The surface this binder covers is a patch of helices and loops on a DinB-like domain-containing protein from Paenibacillus. Hydrophobic side chains from the helices lie beside a long loop that offers both nonpolar surface and exposed backbone, with polar residues around the edge. The binder is a 93-residue minibinder. All structures and outcomes here are computed, so a gain or loss in binding is a prediction and not a measurement.

The target sequence is: MKNEQLFHQLELVRERTIQLLDLVTEDTADLMPSGYNNTLRWHLGHIATIQENMCLKLAGEPFGLPETFPVLFANGTKPADWQTEPPSLETLKSILTEQPLRIKQKLYNRTEDLLAAPFKGIDTVGGMMGFSLYHEGVHTGFMMSLRKTIASL

The starting binder is: MSVEEIAEEILEARRRRRRPLNLSERARREIVEAVRILLAFSGSGGGTSPEGRRRFERAMDRYIEAFARRNGFNEEDIREVVFAIVFFFDFWQ

Predicted complex (target, then binder):
């Protein structure tokens, strides 16, 4: 995939995430109906946190999100265990909107650079960025299902 | 996948990079054990506070620095591999 097409798809996927965020209210963000393990707020923070790790940290760039984000949103976390106040939806929207711009600024023309720690045949920075779109899509899929369930309550 | 399987895959691929990381079997086992300790701390809920997590991360950073110096490796190379093993173990469940 060409460098420019890869960043376009990253931006397009994030645009969808933000459209979903705009449908969330502070009243619904922390609801967790039966059958769900996490909340809309958690999914939004999780998307940002994992994207930062996959696109920037694994590419050798510093982790650039607030230090609370791994504590709140990394794999294996859940809202029931939170001991730190989570960010507002306004803060999450700001972070999610700006993150693709920072990724593009840091990684433009580096998509063919080799990863320091290749895994499962993913050898390049761009390959990991492409895989990150799968991860974001999984979580926006969960959000769409969760929103529908919340609306039917 | 186990920590061992993820570590083996990452370290084997890393041996073929421009700046290879050639660990002895003993050094490899030490890294795997360090990652297991880090994961046990995180998975037990001990990482649910920023303070607790920062203290543990500082201790882990000091361990990585000492390990790299003791074995003649670049510290950042070790940090990158350790981070990746932890991240993919959590990601791949």
């Amino acid at each position: 995939m060409k460098n420019e097409q890869l960043f376009h798809q990253l931006e397009l996927v994030r645009e969808r995430t933000i459209q979903l965020l705009d449908l969330v209210t502070e009243d619904t963000a922390d609801l967790m109906p039966s059958g769900y393990n996490n909340t809309l707020r958690w999914h939004l923070g999780h998307i940002a946190t994992i994207q930062e790790n996959m696109c920037l940290k694994l590419a050798g760039e510093p982790f650039g999100l607030p230090e609370t984000f791994p504590v709140l949103f990394a794999n294996g976390t859940k809202p029931a265990d939170w001991q730190t106040e989570p960010p507002s939806l306004e803060t999450l929207k700001s972070i999610l909107t700006e993150q693709p711009l920072r990724i593009k600024q840091k990684l433009y023309n580096r998509t063919e650079d080799l990863l320091a720690a290749p895994f499962k045949g993913i050898d390049t920075v761009g390959g990991m960025m492409g895989f990150s779109l799968y991860h974001e899509g999984v979580h926006t899929g969960f959000m769409m299902s969760l929103r529908k369930t919340i609306a039917s309550l | 996948m186990s920590v061992e399987e993820i570590a083996e895959e990452i370290l084997e691929a890393r041996r073929r990079r421009r700046r290879p990381l050639n660990l002895s079997e003993r050094a490899r086992r030490e890294i795997v054990e360090a990652v297991r300790i880090l994961l046990a701390f995180s998975g037990s809920g001990g990482g649910t506070s920023p303070e607790g997590r920062r203290r543990f991360e500082r201790a882990m950073d000091r361990y990585i620095e000492a390990f790299a110096r003791r074995n003649g490796f670049n510290e950042e190379d070790i940090r990158e591999v350790v981070f990746a093993i932890v991240f993919f173990f959590d990601f791949w469940q």

At the start, the binder's helix 1 and the loop after it run along target residues L114 to K120. Helix 4 sets F83, F87, F88, F91 and W92 against the target's helices and that same stretch, while helix 3 lies near target E67 and V71. Each trial makes one or more changes to the parent, the best design so far, and is compared with it.

Trial 1 makes R14V/R54N, and the variant ranks far lower. In the parent, R14 on helix 1 hydrogen-bonds to the backbone of target A116, and R54 on helix 3 forms a salt bridge with target E67. Valine has no side-chain donor, and asparagine has no charge. The variant cannot be placed on the target with confidence, and this pair alone does not tell us which change matters.

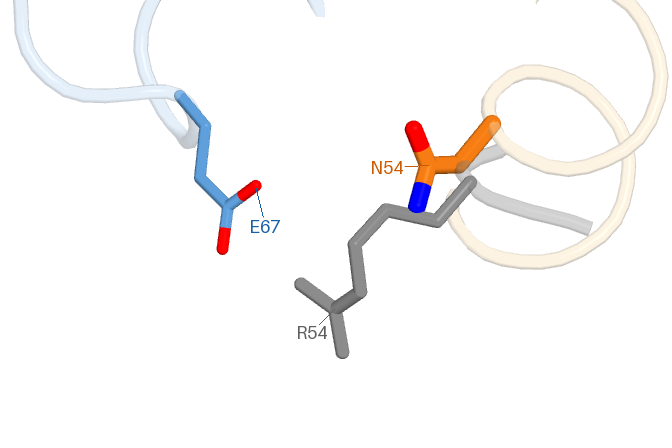
R54N near target E67, with the variant laid onto the parent's pose; in all close-ups the old side chain is gray, the new one orange and target residues blue. These views use one predicted model apiece and draw its polar contacts as dashes; only those that persist from model to model count as bonds in the text.

In trial 2, R17E/R54Q lowers the predicted affinity. Binder R17, just past helix 1, rests against target L114 and P118, hydrogen-bonds to the L115 backbone and pairs with D123. Glutamate only grazes this loop and brings a negative charge toward an acidic neighbor. Binder Q54, meanwhile, keeps only faint contact with target E67. Either loss could contribute.

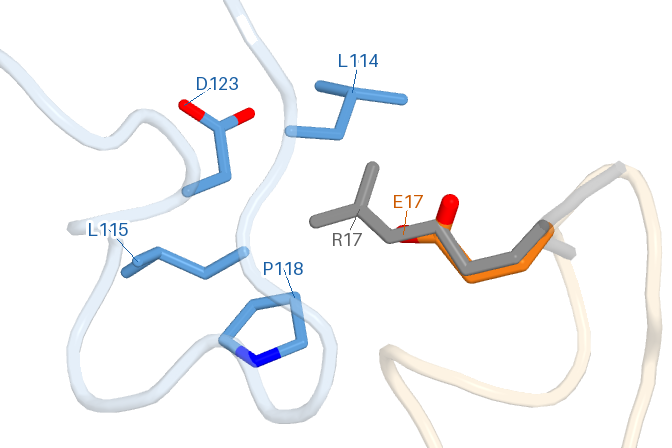
R17E with target L114, L115, P118 and D123.

Trial 3 tests R14N alone, and the predicted affinity is far lower. No reliable binding geometry emerges. Asparagine can donate a hydrogen bond, but it is neutral and much shorter than arginine, so the likely lesson is that polarity alone is not enough to serve the backbone of target A116.

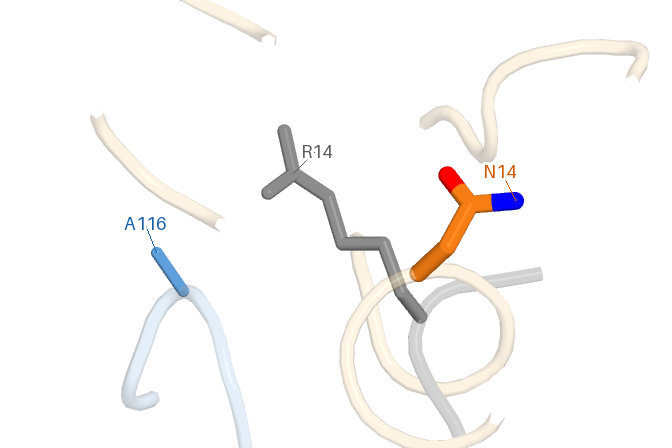
R14N near target A116, with the variant laid onto the parent's pose.

With E9V/R14H, trial 4 ranks lower than the parent. Binder E9, on helix 1, lies against target F119 and K120 and hydrogen-bonds to the K120 backbone. Valine cannot make that bond, and histidine lacks the reach of R14. Two polar links to the same target loop are thus altered together, and the variant's placement is too uncertain to say what replaces them.

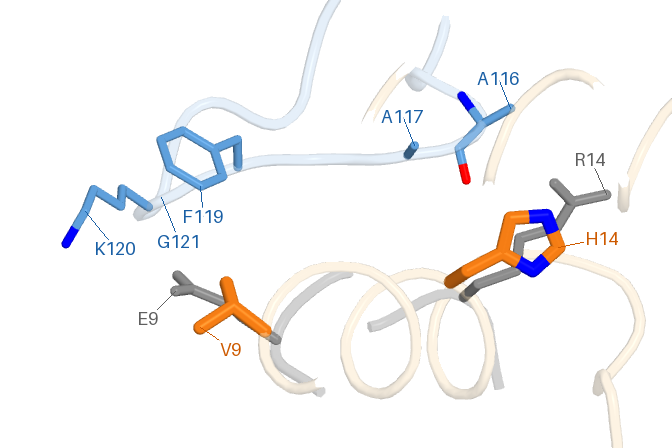
E9V/R14H with target A116, A117, F119, K120 and G121.

Trial 5, I10V/E80L, ranks about level with the parent. On helix 1, I10 touches target A117 and F119, whereas the smaller valine keeps only A117. On helix 4, leucine meets target A116 just as the glutamate does. Binder R17 also loses contact with target P118. Both changes may be mild, or their effects may offset each other. The parent stays.

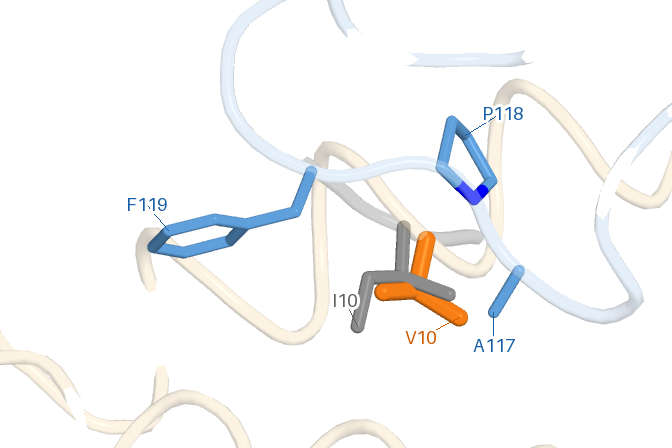
I10V with target A117, P118 and F119.

Trial 6 is R14L, and it ranks far lower. Leucine offers hydrophobic bulk but no donor for the backbone of target A116, and the predicted complex is again unreliable. Since a nonpolar side chain fares as poorly as a short polar one, this position probably needs arginine's combination of length and a charged, hydrogen-bonding tip.

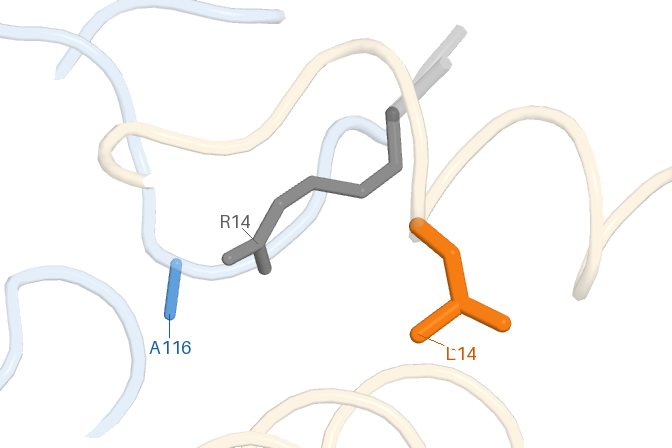
R14L near target A116.

R53Y, in trial 7, leaves the predicted affinity essentially unchanged. Binder R53 on helix 3 leans against target V71, and the tyrosine ring covers both V71 and P70. Elsewhere, binder F91 loses contact with target I50. A broader contact at one spot need not improve the interface as a whole, and the change is not kept.

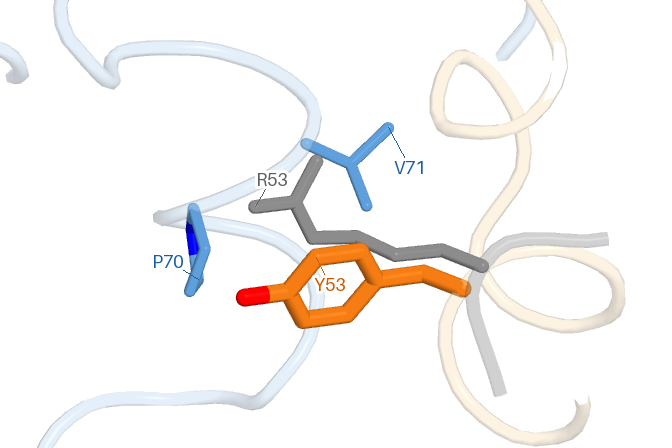
R53Y with target P70 and V71.

Trial 8 makes F87Y, and the predicted affinity falls steeply. Binder F87, on helix 4, nestles among target I50, N53, M54 and L58, a mostly hydrophobic group. Tyrosine adds only a hydroxyl, yet the variant has no dependable position on the target. A plausible reading is that the site lacks either the room for this group or a partner to repay the cost of removing it from water.

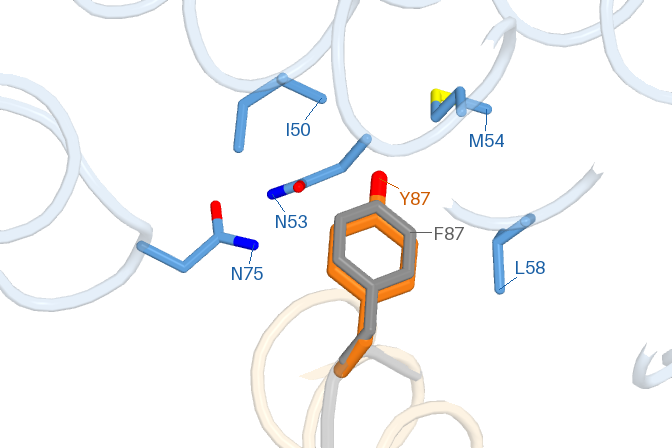
F87Y with target I50, N53, M54, L58 and N75.

In trial 9, P50L ranks higher. The binder's proline, at the start of helix 3, only brushes target T68, V71 and T84. Leucine extends farther and settles against target E67, presumably along the nonpolar part of that side chain. The firmer contact may explain the gain, though replacing a proline also changes the freedom of the backbone. P50L becomes part of the parent.

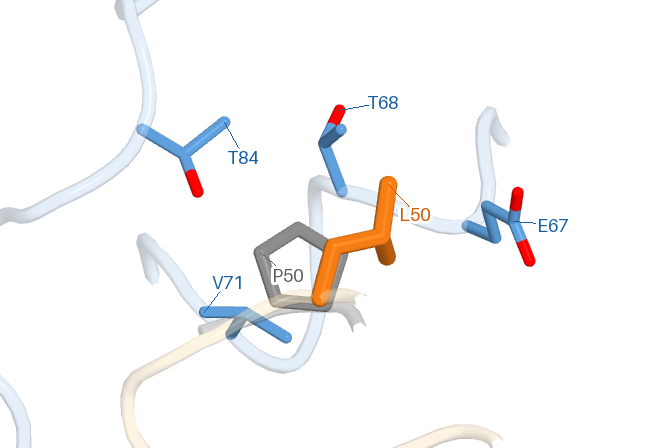
P50L with target E67, T68, V71 and T84.

Trial 10 combines M1W/R54A, with no appreciable change in predicted affinity. The binder's N-terminal methionine touches target F119 and K120, while tryptophan touches only K120. Alanine at binder position 54 gives up the salt bridge to target E67 and makes no lasting contact. That bridge therefore looks dispensable here, unless the tryptophan compensates for it. Neither change is kept.

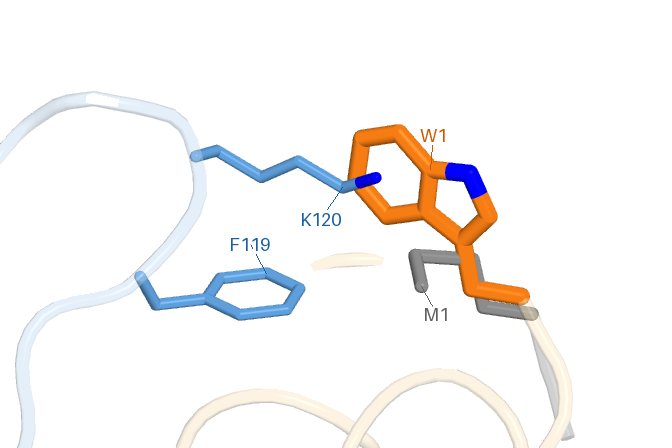
M1W with target F119 and K120.

For R55E, trial 11, the predicted affinity is higher. Neither arginine nor glutamate at this helix 3 position is in steady contact with the target, although binder R14, some way off, gains a contact with target P118. The contacts do not really explain the result. One possibility is that an acidic residue eases repulsion in an arginine-rich helix. R55E is carried forward alongside P50L.

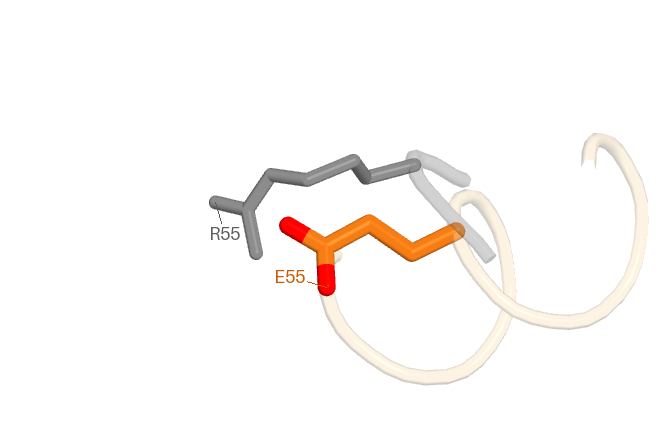
R55E, with no target residue close enough to be drawn.

Trial 12 introduces F83L and ranks lower. The binder's phenylalanine on helix 4 spreads across target N53, K57 and L58, whereas leucine just skims K57. Binder R17 regains its salt bridge with target D123, which the current parent lacks, but that does not make up the difference. Hydrophobicity without the breadth of the ring seems insufficient here.

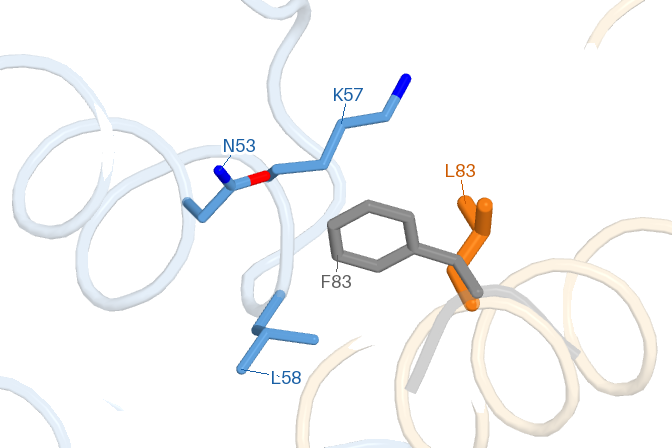
F83L with target N53, K57 and L58.

In trial 13, F83H gives a lower predicted affinity. Histidine stays against target K57 but loses N53 and L58, and binder R53 loses a contact it has in this parent with target P70. Histidine is aromatic, but smaller and more polar than phenylalanine. Taken with F83L, this suggests that the position needs a ring large enough to span all three target residues.

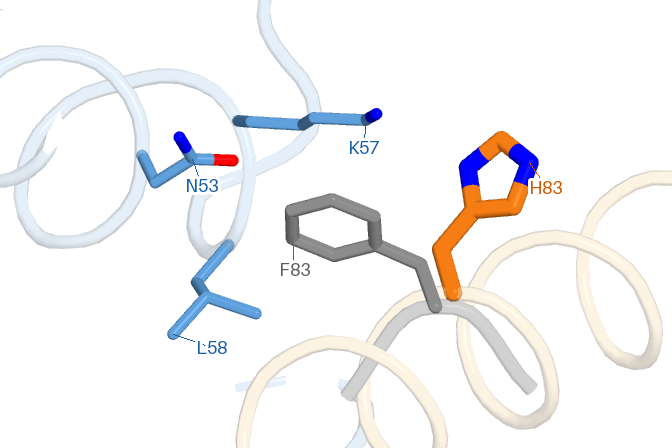
F83H with target N53, K57 and L58.

Trial 14 pairs E80L/D90T, and the variant ranks higher. Both positions are on helix 4. Leucine keeps the glutamate's contact with target A116 and adds G60, small residues that suit a nonpolar neighbor. Binder D90 has only a glancing contact with target N75 in this parent, while threonine sits against it and forms a hydrogen bond. E80L also appears in the neutral trial 5, but with a different partner and parent, so neither change can be credited alone. Both join the parent.

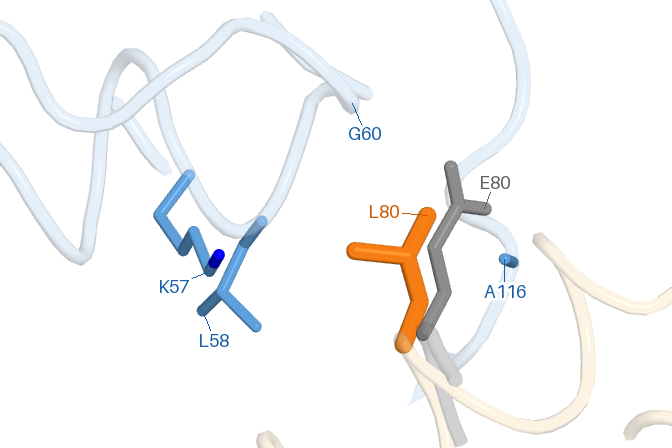
E80L with target K57, L58, G60 and A116.

With R14G in trial 15, the predicted affinity is much lower. Glycine loses the hydrogen bond to the target A116 backbone and keeps only a trace of the contact with P118. Binder R17 also loses its bond to the target L115 backbone and its contact with P118, while binder L80 picks up target L58. R14 may therefore help hold its neighbor against the loop, and glycine may also loosen helix 1.

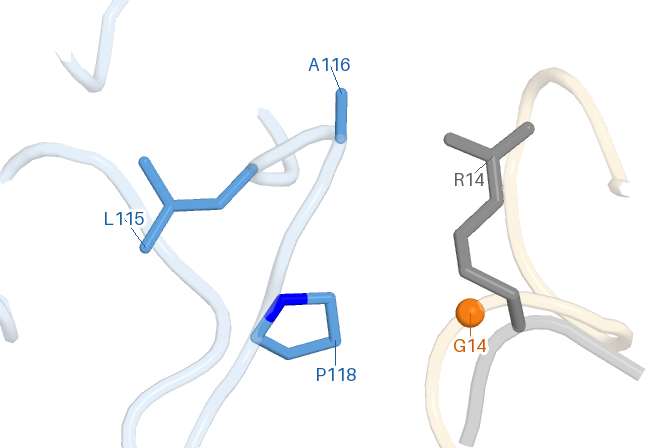
R14G with target L115, A116 and P118.

Trial 16, R17P, ranks far below the parent. Arginine's contacts with target L114 and P118 and its hydrogen bond to the L115 backbone all disappear, and proline makes no stable contact in their place. Binder M1 also leaves target F119, and binder R14 leaves P118. Proline has no donor and constrains the backbone, so it probably both removes an anchor and disturbs the seating of helix 1.

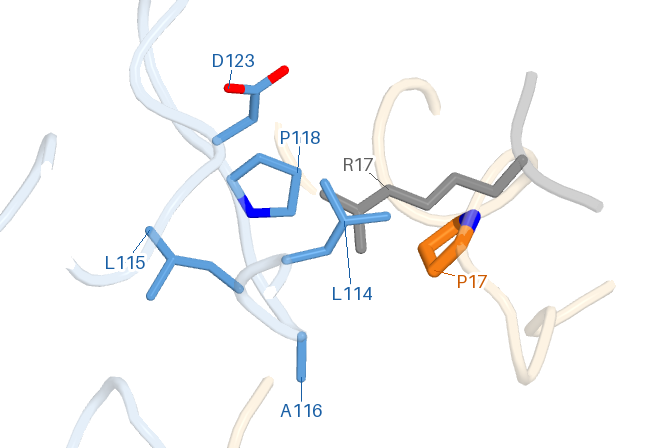
R17P with target L114, L115, A116, P118 and D123.

In trial 17, F91L ranks about the same as the parent. Near the end of helix 4, phenylalanine lies against target F131 and H135, while leucine turns to target M54 and N75. Finding other neighbors may be what lets leucine substitute here when it cannot at binder position 83. With no gain, the parent keeps F91.

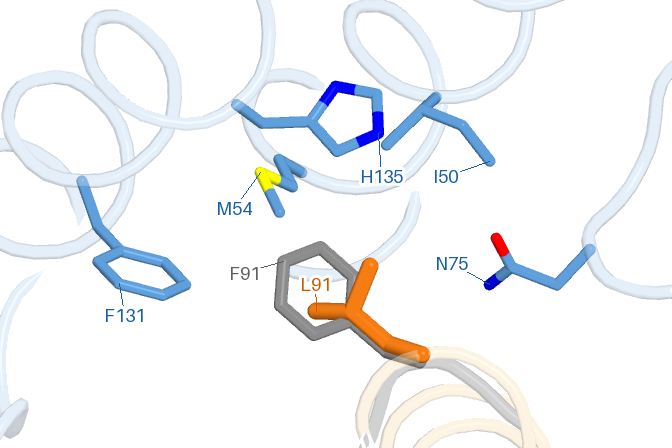
F91L with target I50, M54, N75, F131 and H135.

Trial 18 makes R17M/F88N, and the predicted affinity is lower. Methionine cannot repeat arginine's hydrogen bond to the target L115 backbone and only lightly meets L114, L115 and A116. On helix 4, F88 lies against target F119 and M128. Asparagine keeps F119, loses M128, and gains hydrogen bonds to the P118 backbone and to K120.

The surroundings shift as well. Binder I10, L80 and F87 gain contacts with target P118, K57 and F119 respectively, while binder M1 and I6 leave F119 and M1 also leaves K120. The new bonds evidently do not cover the losses, though the drop cannot be assigned to either change.

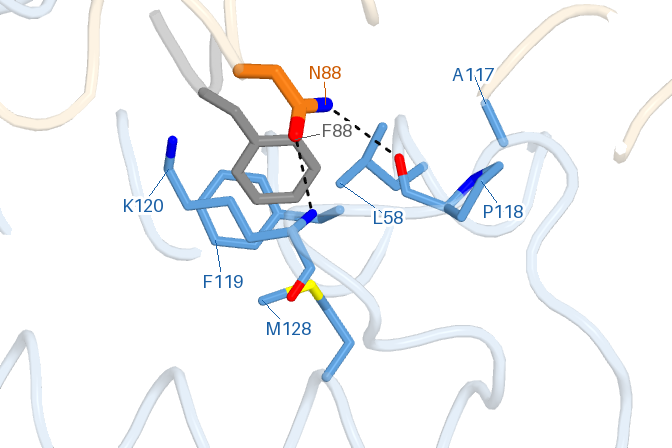
F88N with target L58, A117, P118, F119, K120 and M128.

The best design overall is the one from trial 14, which carries P50L/R55E/E80L/D90T. It ranks far higher than the starting binder, and its interface is predicted with confidence.

Its sequence is: MSVEEIAEEILEARRRRRRPLNLSERARREIVEAVRILLAFSGSGGGTSLEGRREFERAMDRYIEAFARRNGFNEEDIRLVVFAIVFFFTFWQ

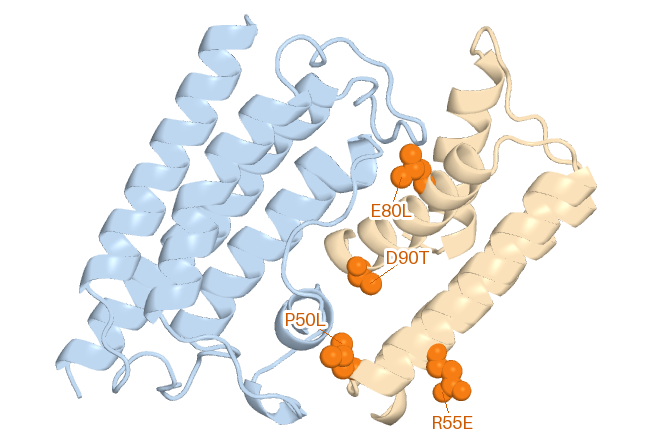
The whole final complex, with the target pale blue, the binder pale orange and the side chains that differ from the start as orange spheres.

For this target, the predictions favor long hydrogen-bond donors facing the loop around L115 and A116. Arginine serves at both binder positions 14 and 17, bonding to the target backbone while lying against P118. Every variant that replaces either one ranks lower, with the clearest evidence at position 14, where short polar, hydrophobic and absent side chains each fare poorly as single changes.

Against the target's helices, the predictions favor phenylalanine at binder position 83, spanning target N53, K57 and L58, and at position 87, among target I50, N53, M54 and L58. Smaller side chains at the first and an added hydroxyl at the second are best avoided. Binder position 91 accepts either phenylalanine or leucine. Binder M1, I6, E9, I10, F88 and W92 surround target F119 in the best design, although none is tested on its own.

Around this core, the favored choices are leucine at binder position 50 beside target E67, glutamate at position 55 away from the interface, and, as a pair, leucine at 80 near target G60 and A116 with threonine at 90 bonded to target N75. Binder positions 53 and 54 appear more forgiving. The predicted gains come from these outlying positions, with the two loop-binding arginines and the central phenylalanines left in place.